Side-chain substitutions in a minibinder against a bacterial Smr domain-containing protein

Target sequence: MKPNIISIDLHIEKIAKGYRSFAPADSLIYQLELFERTLQSNRFNKGKKIDFVHGSGKGTLRTELIKMLQQKFPGFIYEDAPFATYGYQGALRVTIR

Starting binder, 87 residues: NLILMTALLRFMVGYVPIYRQSRDQKKKGNPEADKLIKEDIATLKELFAKIKPLFARLKKEDPEAAKQFQSEYDKAEKDLKEVLAAN

The two are predicted to dock like this:
């Protein structure tokens, strides 16, 4: 069993230079931009699963990802990605629909 | 500021290929493509509408920083013009 699932790391240090000077709101701008752009760039790949690593902190990023899915991508399916790979609520698995 | 300018230009540069995917799907006869092309054009216009005044302000307040964004700004403007001309 070899599912073709890509993993996108949304930690701010993976996606922006100068991240140490960012306020949390600035980080969220970059993280949400990458999340939305990744989903939009795959919108014709029906059935594709993508894992978005968001970390296990207060859950602020996870909450915003789910909000965007509900508001902008209502047909897409989402679930927490496997605990064995990412830990408890460490990544969000999105299925393109 | 420099953080917002960088983020908006990243978004713009990354969104042009998304528009091109929609155009390719239209060529393949996908019935959803016309709606998505419209939405993609609207997104590109909205992004540039934010970039343009921000860059003008940057040119006045920090000309050396503005020079660093000039090439990306010109490409973003050129890309939008090409998208609009094709539609």
């Amino acid at each position: 069993m070899k599912p073709n699932i890509i993993s996108i790391d949304l930690h701010i240090e993976k996606i922006a230079k100068g991240y140490r000077s960012f306020a949390p709101a600035d980080s969220l701008i970059y993280q949400l931009e990458l999340f939305e752009r990744t989903l939009q760039s795959n919108r014709f790949n029906k059935g594709k699963k993508i894992d978005f690593v968001h970390g296990s902190g207060k859950g602020t990023l996870r909450t915003e990802l789910i909000k965007m899915l509900q508001q902008k991508f209502p047909g897409f399916i989402y679930e927490d990605a496997p605990f064995a790979t990412y830990g408890y609520q460490g990544a969000l698995r999105v299925t393109i629909r | 500021n420099l953080i917002l300018m960088t983020a908006l230009l990243r978004f713009m540069v990354g969104y042009v290929p998304i528009y091109r995917q929609s155009r390719d799907q239209k060529k393949k006869g996908n019935p959803e493509a016309d709606k998505l092309i419209k939405e993609d054009i609207a997104t590109l216009k909205e992004l540039f509408a934010k970039i343009k005044p921000l860059f003008a302000r940057l040119k006045k307040e920090d000309p050396e920083a503005a020079k660093q964004f000039q090439s990306e700004y010109d490409k973003a403007e050129k890309d939008l013009k090409e998208v609009l001309a094709a539609n």

The site is a mostly helical face of the target. At one end lie F22, D26, I29 and Y30, the middle carries the charged E33, E36 and R37, and beyond Q40 and S41 a loop presents R43, F44 and K46. The binder lays its first helix along this face, while its second helix meets the loop. All structures here, and all gains and losses in binding, are computational estimates rather than measurements. Each candidate is compared with the parent, meaning the best design so far.

The first candidate is S22D. In the starting binder, S22 sits in the first helix and hydrogen bonds to target R43. With S22D, the binder is predicted to bind much less tightly, and no reliable pose emerges. An acid beside an arginine looks attractive, but binder D40 already pairs with R43. A second carboxylate may crowd that pair, and it cannot donate a hydrogen bond as serine can.

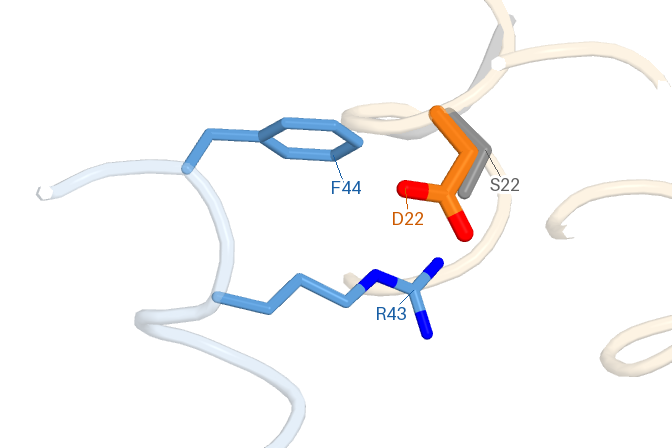
S22D overlaid on the parent's pose near target R43 and F44, with the old side chain gray, the new one orange and target residues blue. Here and below, any dashes link polar atoms that lie close in one sampled model; the text counts only contacts that most of the models share.

T6V+R10F changes two residues of the first helix. Binder T6 only grazes target Y30, whereas R10 rests against that ring and hydrogen bonds to the backbone of target I15. Introducing the pair sharply lowers predicted affinity, leaving the binder without a dependable placement. Phenylalanine cannot supply the arginine's hydrogen bond, which is a plausible cause, although T6V may contribute.

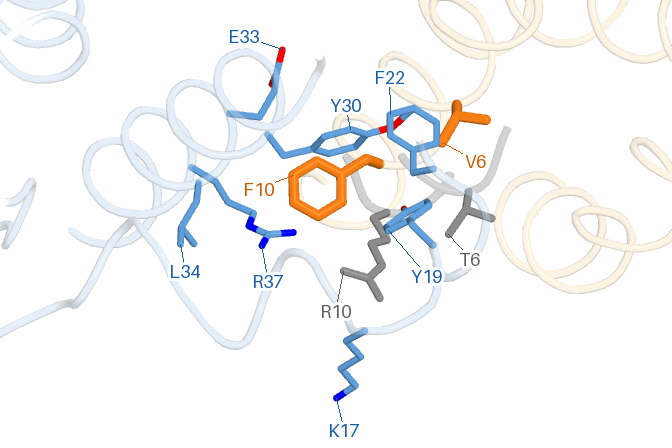
T6V+R10F, with target F22, Y30, E33 and R37 among the residues drawn.

In I3R+N30Q, binder I3 starts out against target F22, D26 and Y30, with a backbone hydrogen bond to Y30, and the binder's loop residue N30 just brushes target F44. If tested, this candidate is expected to fall far behind the parent, and its pose is uncertain. Arginine might pair with D26, but it probably covers the aromatic patch less well than a compact hydrophobe. The effect of N30Q cannot be separated out.

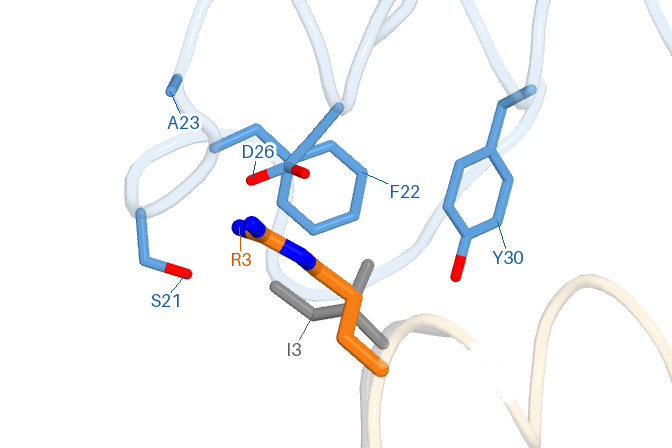
I3R overlaid on the parent's pose, near target F22, D26 and Y30.

R10Q+F11Y alters binder R10, with its contacts to target I15 and Y30, and its neighbor F11, which lies across target E33, E36 and R37. With both substitutions, modelled binding is much weaker and the complex has no trustworthy arrangement. Glutamine may be too short to stand in for arginine, or the added hydroxyl at position 11 may fit poorly.

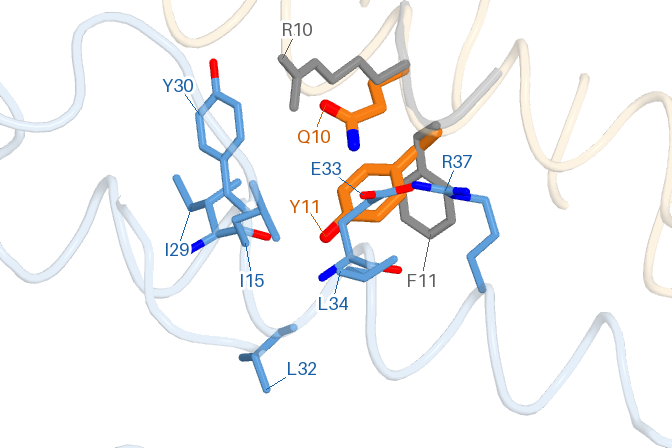
R10Q+F11Y overlaid on the parent's pose, near target I15, Y30, E33 and R37.

F11A+I18S shrinks two side chains of the first helix. Binder F11 covers the charged middle of the site, and I18 nestles against target R37, Q40 and S41 while making a backbone hydrogen bond to R43. The pair causes a large drop in computed affinity, with no convincing pose. Removing so much buried surface at once could explain this, but it does not show that each position needs a large residue.

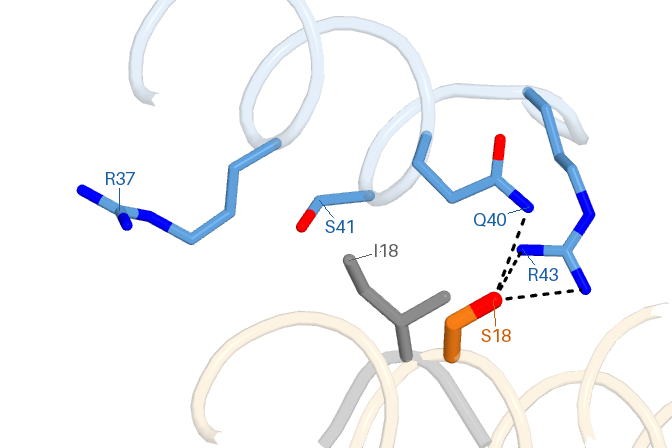
The I18S substitution beside target R37, Q40, S41 and R43.

A7F comes alone, at a position in the first helix where alanine touches target Y30. This candidate should come out far behind the parent, according to a prediction that finds no settled binding mode. The likely difficulty is that a rigid phenyl ring does not fit between the helix and the target surface around Y30.

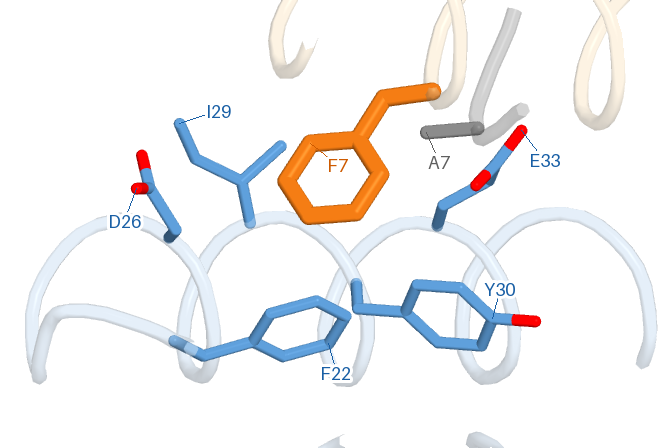
A7F beside target F22, D26, I29, Y30 and E33.

A7N+D40E changes the same alanine against target Y30, along with binder D40, which forms a salt bridge from the second helix to target R43. With this pair, the binder is predicted to hold the target far more weakly, and it cannot be placed with confidence. Asparagine brings a polar amide into a largely nonpolar contact, while glutamate keeps the charge but extends its reach. Either could be responsible.

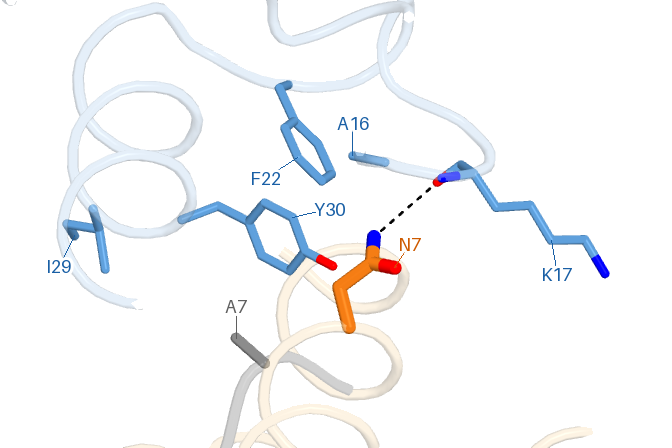
The A7N substitution, with target F22, I29 and Y30 among the residues drawn.

M5I+A7F combines the replacement of A7, next to target Y30, with a change at binder M5, which has no lasting contact with the target. Introducing them greatly reduces predicted affinity, again without a reliable pose. A7F does the same alone, so the simplest reading is that M5I fails to compensate for the ring.

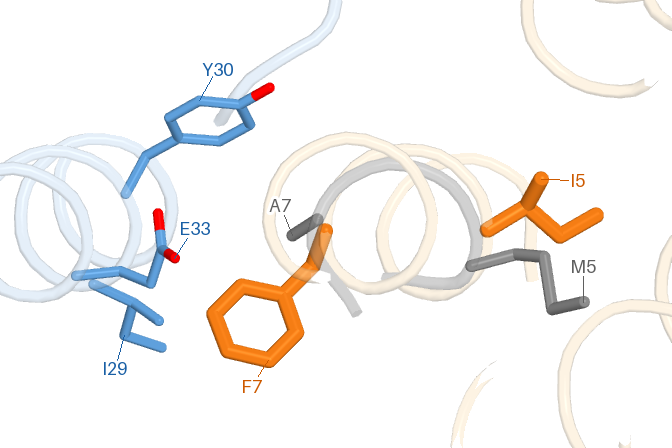
M5I+A7F, drawn with target I29, Y30 and E33.

L36Y lies in the binder's second helix, where leucine leans on target R43 and F44. If tested, it is expected to come out ahead, and it becomes the parent. Tyrosine keeps the same two partners. Its flat ring probably offers a better surface to both the arginine and the phenylalanine, and because this is a single substitution, the gain belongs to it.

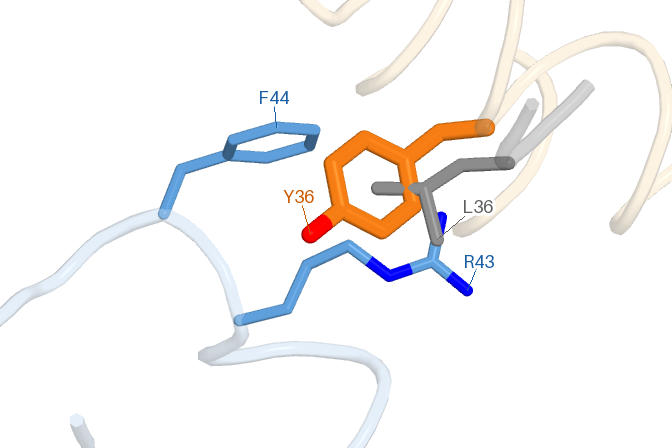
L36Y beside target R43 and F44.

Y15H+Q25N shortens two residues of the first helix. In the new parent, binder Y15 lies against target Q40 and hydrogen bonds to R43, while Q25 touches target F44. With the pair, computed binding is much weaker and no dependable pose remains. Both replacements keep some of the original chemistry, so lost reach is a reasonable suspect, though it could matter at either position.

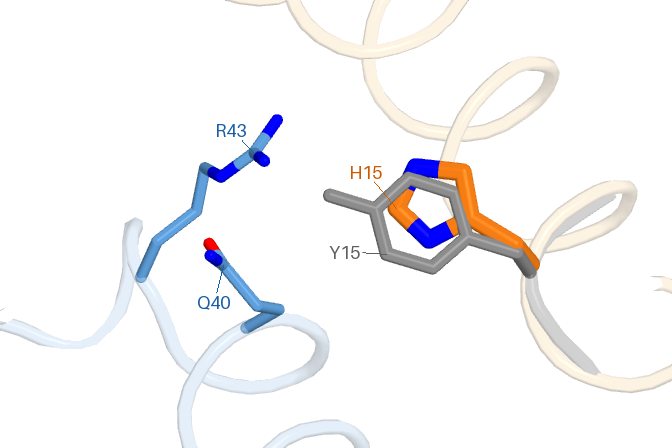
The Y15H substitution overlaid on the parent's pose, near target Q40 and R43.

F11S+A76V replaces the binder ring that spans target E33, E36 and R37, and also A76, which sits in the third helix and makes no steady target contact. Introducing the pair raises predicted affinity, and both substitutions are carried forward. Binder S11 touches and hydrogen bonds to target E33, while V76 stays out of the interface. Elsewhere, binder E32 gains a salt bridge to target K46, and Y15 loses its hydrogen bond to R43. A small hydroxyl may suit this charged patch better than a phenyl ring, though V76 could help through the binder's own packing. The earlier F11A lacked that hydroxyl and came with I18S, so the results are compatible.

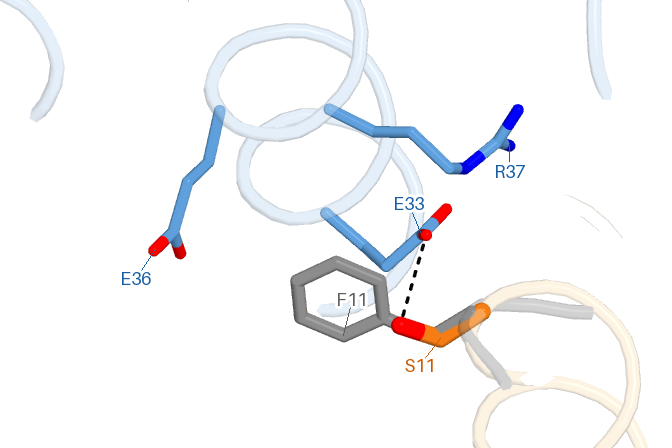
The F11S substitution beside target E33, E36 and R37.

I18F+Q21E acts farther along the first helix. Binder I18 fits against target R37, Q40 and S41, and Q21 contacts S41 and hydrogen bonds to its backbone. This candidate is expected to trail the parent by a wide margin, with an uncertain pose. The ring may be the wrong shape for the isoleucine's place, and glutamate would lose any hydrogen bond that the glutamine amide donates.

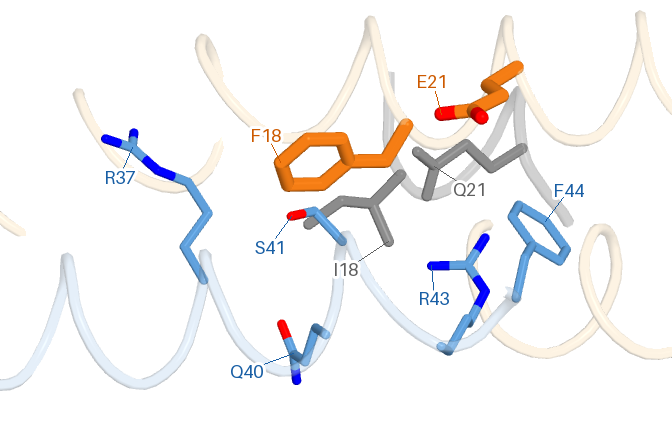
I18F+Q21E, drawn with target R37, Q40, S41, R43 and F44.

S22N returns to the binder serine that hydrogen bonds to target R43 and, in this parent, also touches F44. With S22N, the binder is predicted to bind much less tightly. Asparagine keeps the F44 contact but loses the hydrogen bond. Binder Y15, N30 and E39 pick up interactions with target E36, F44 and R43 respectively, while I3 and T6 lose hold of target Y30, suggesting that the binder shifts. Taken with S22D, this implies that the position favors serine's small size and hydroxyl, since even a neutral replacement fares badly.

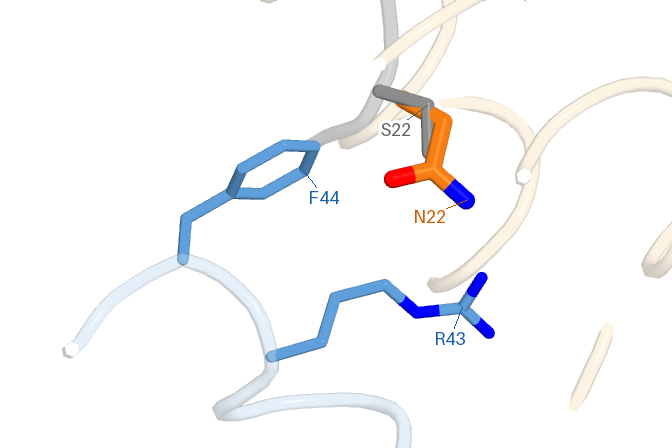
S22N beside target R43 and F44.

R10F+Y36L replaces the binder arginine that contacts target I15 and Y30, and restores leucine where Y36 meets target R43 and F44. Introducing both lowers computed affinity by a large amount. Binder F10 gives up the arginine's partners for target L34 and R37, and L36 retains those of the tyrosine. Near target Y30, binder I3 loses its backbone hydrogen bond and T6 trades packing for a hydrogen bond. Undoing L36Y probably accounts for some of the loss, and removing R10 may add to it, although R10 is never changed alone.

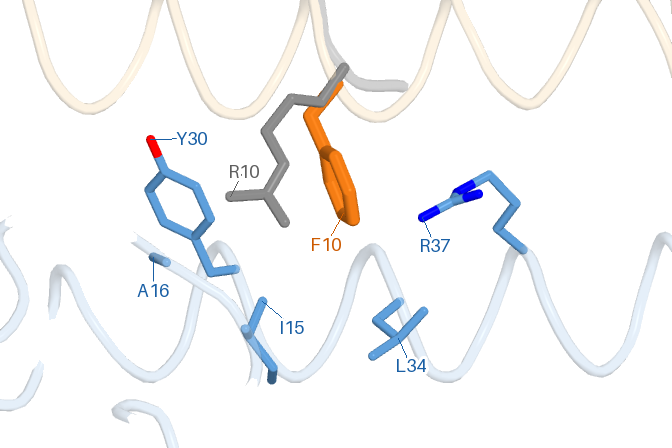
The R10F substitution, drawn with target I15, Y30, L34 and R37.

A7I+P17A changes binder A7, which touches only target Y30, and P17, which lies in the same helix without a persistent target contact. If tested, the pair is expected to finish ahead of the parent, and both substitutions are kept. Binder I7 reaches target I29, Y30 and E33, while A17 stays clear of the target. Binder R10 now hydrogen bonds to Y30 and N30 packs against target F44, though I3 and T6 lose their Y30 contacts. Isoleucine seems to fill space that alanine leaves open, without the bulk of phenylalanine or the polarity of asparagine. Removing proline may also steady the helix, so the credit cannot be divided.

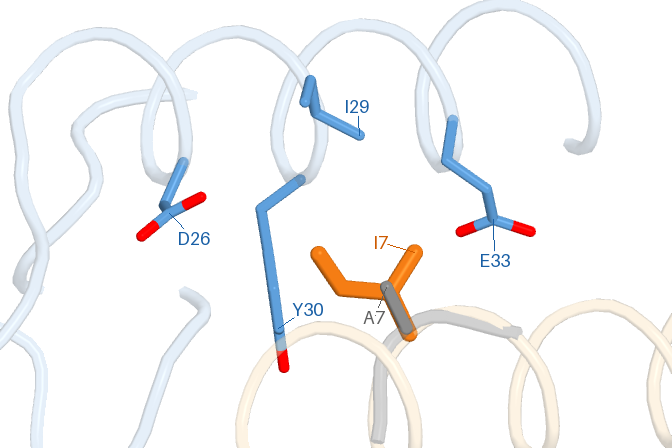
The A7I substitution beside target D26, I29, Y30 and E33.

S11Y+I18L replaces the binder serine hydrogen bonded to target E33 and the isoleucine set against target R37, Q40 and S41. With these substitutions, predicted binding is far weaker. Binder Y11 still touches E33 but hydrogen bonds to E36 instead. Binder L18 keeps Q40 and S41, loses R37 and meets R43, with a backbone hydrogen bond to it. Binder I7 leaves E33, Y15 exchanges its packing on R37 and Q40 for a hydrogen bond to Q40, and Q21 reaches F44. The new side chains may displace the helix enough to loosen several contacts, but neither can be singled out.

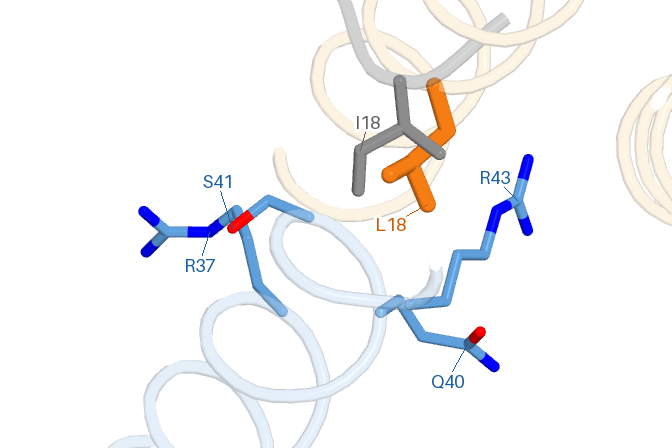
The I18L substitution beside target R37, Q40, S41 and R43.

The best design overall carries A7I+F11S+P17A+L36Y+A76V. It is predicted to bind far better than the starting binder, with a confidently modelled interface.

Final sequence: NLILMTILLRSMVGYVAIYRQSRDQKKKGNPEADKYIKEDIATLKELFAKIKPLFARLKKEDPEAAKQFQSEYDKVEKDLKEVLAAN

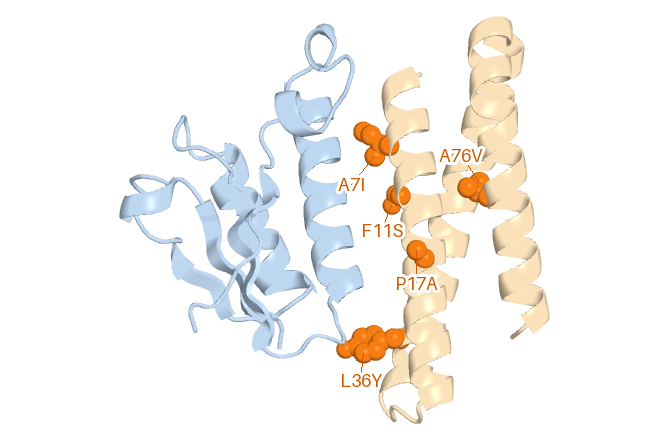
The final complex, with the target pale blue, the binder pale orange and the side chains that differ from the start shown as orange spheres.

Against this target, the predictions favor branched hydrophobes at the aromatic end of the site, with binder I3 on target F22 and D26, and I7 on I29, Y30 and E33. Binder R10 contacts and hydrogen bonds to Y30, and seems worth keeping despite its closeness to the like charge of target R37. In the middle, they favor a small hydroxyl at binder position 11 for target E33, followed by Y15 and I18 against R37 and Q40, and a Q21 amide for the backbone of S41. At the target's loop, they favor binder S22, Y36 and D40 around R43, with Y36, Q25 and N30 contacting F44 and E32 pairing with K46.

The clearest things to avoid are phenylalanine at binder position 7 and aspartate or asparagine at position 22, each predicted to weaken binding greatly on its own. Replacing I3, R10, Y15, I18, Q21, Q25 or D40, or putting tyrosine at position 11, also looks unfavorable, but that evidence comes only from paired substitutions.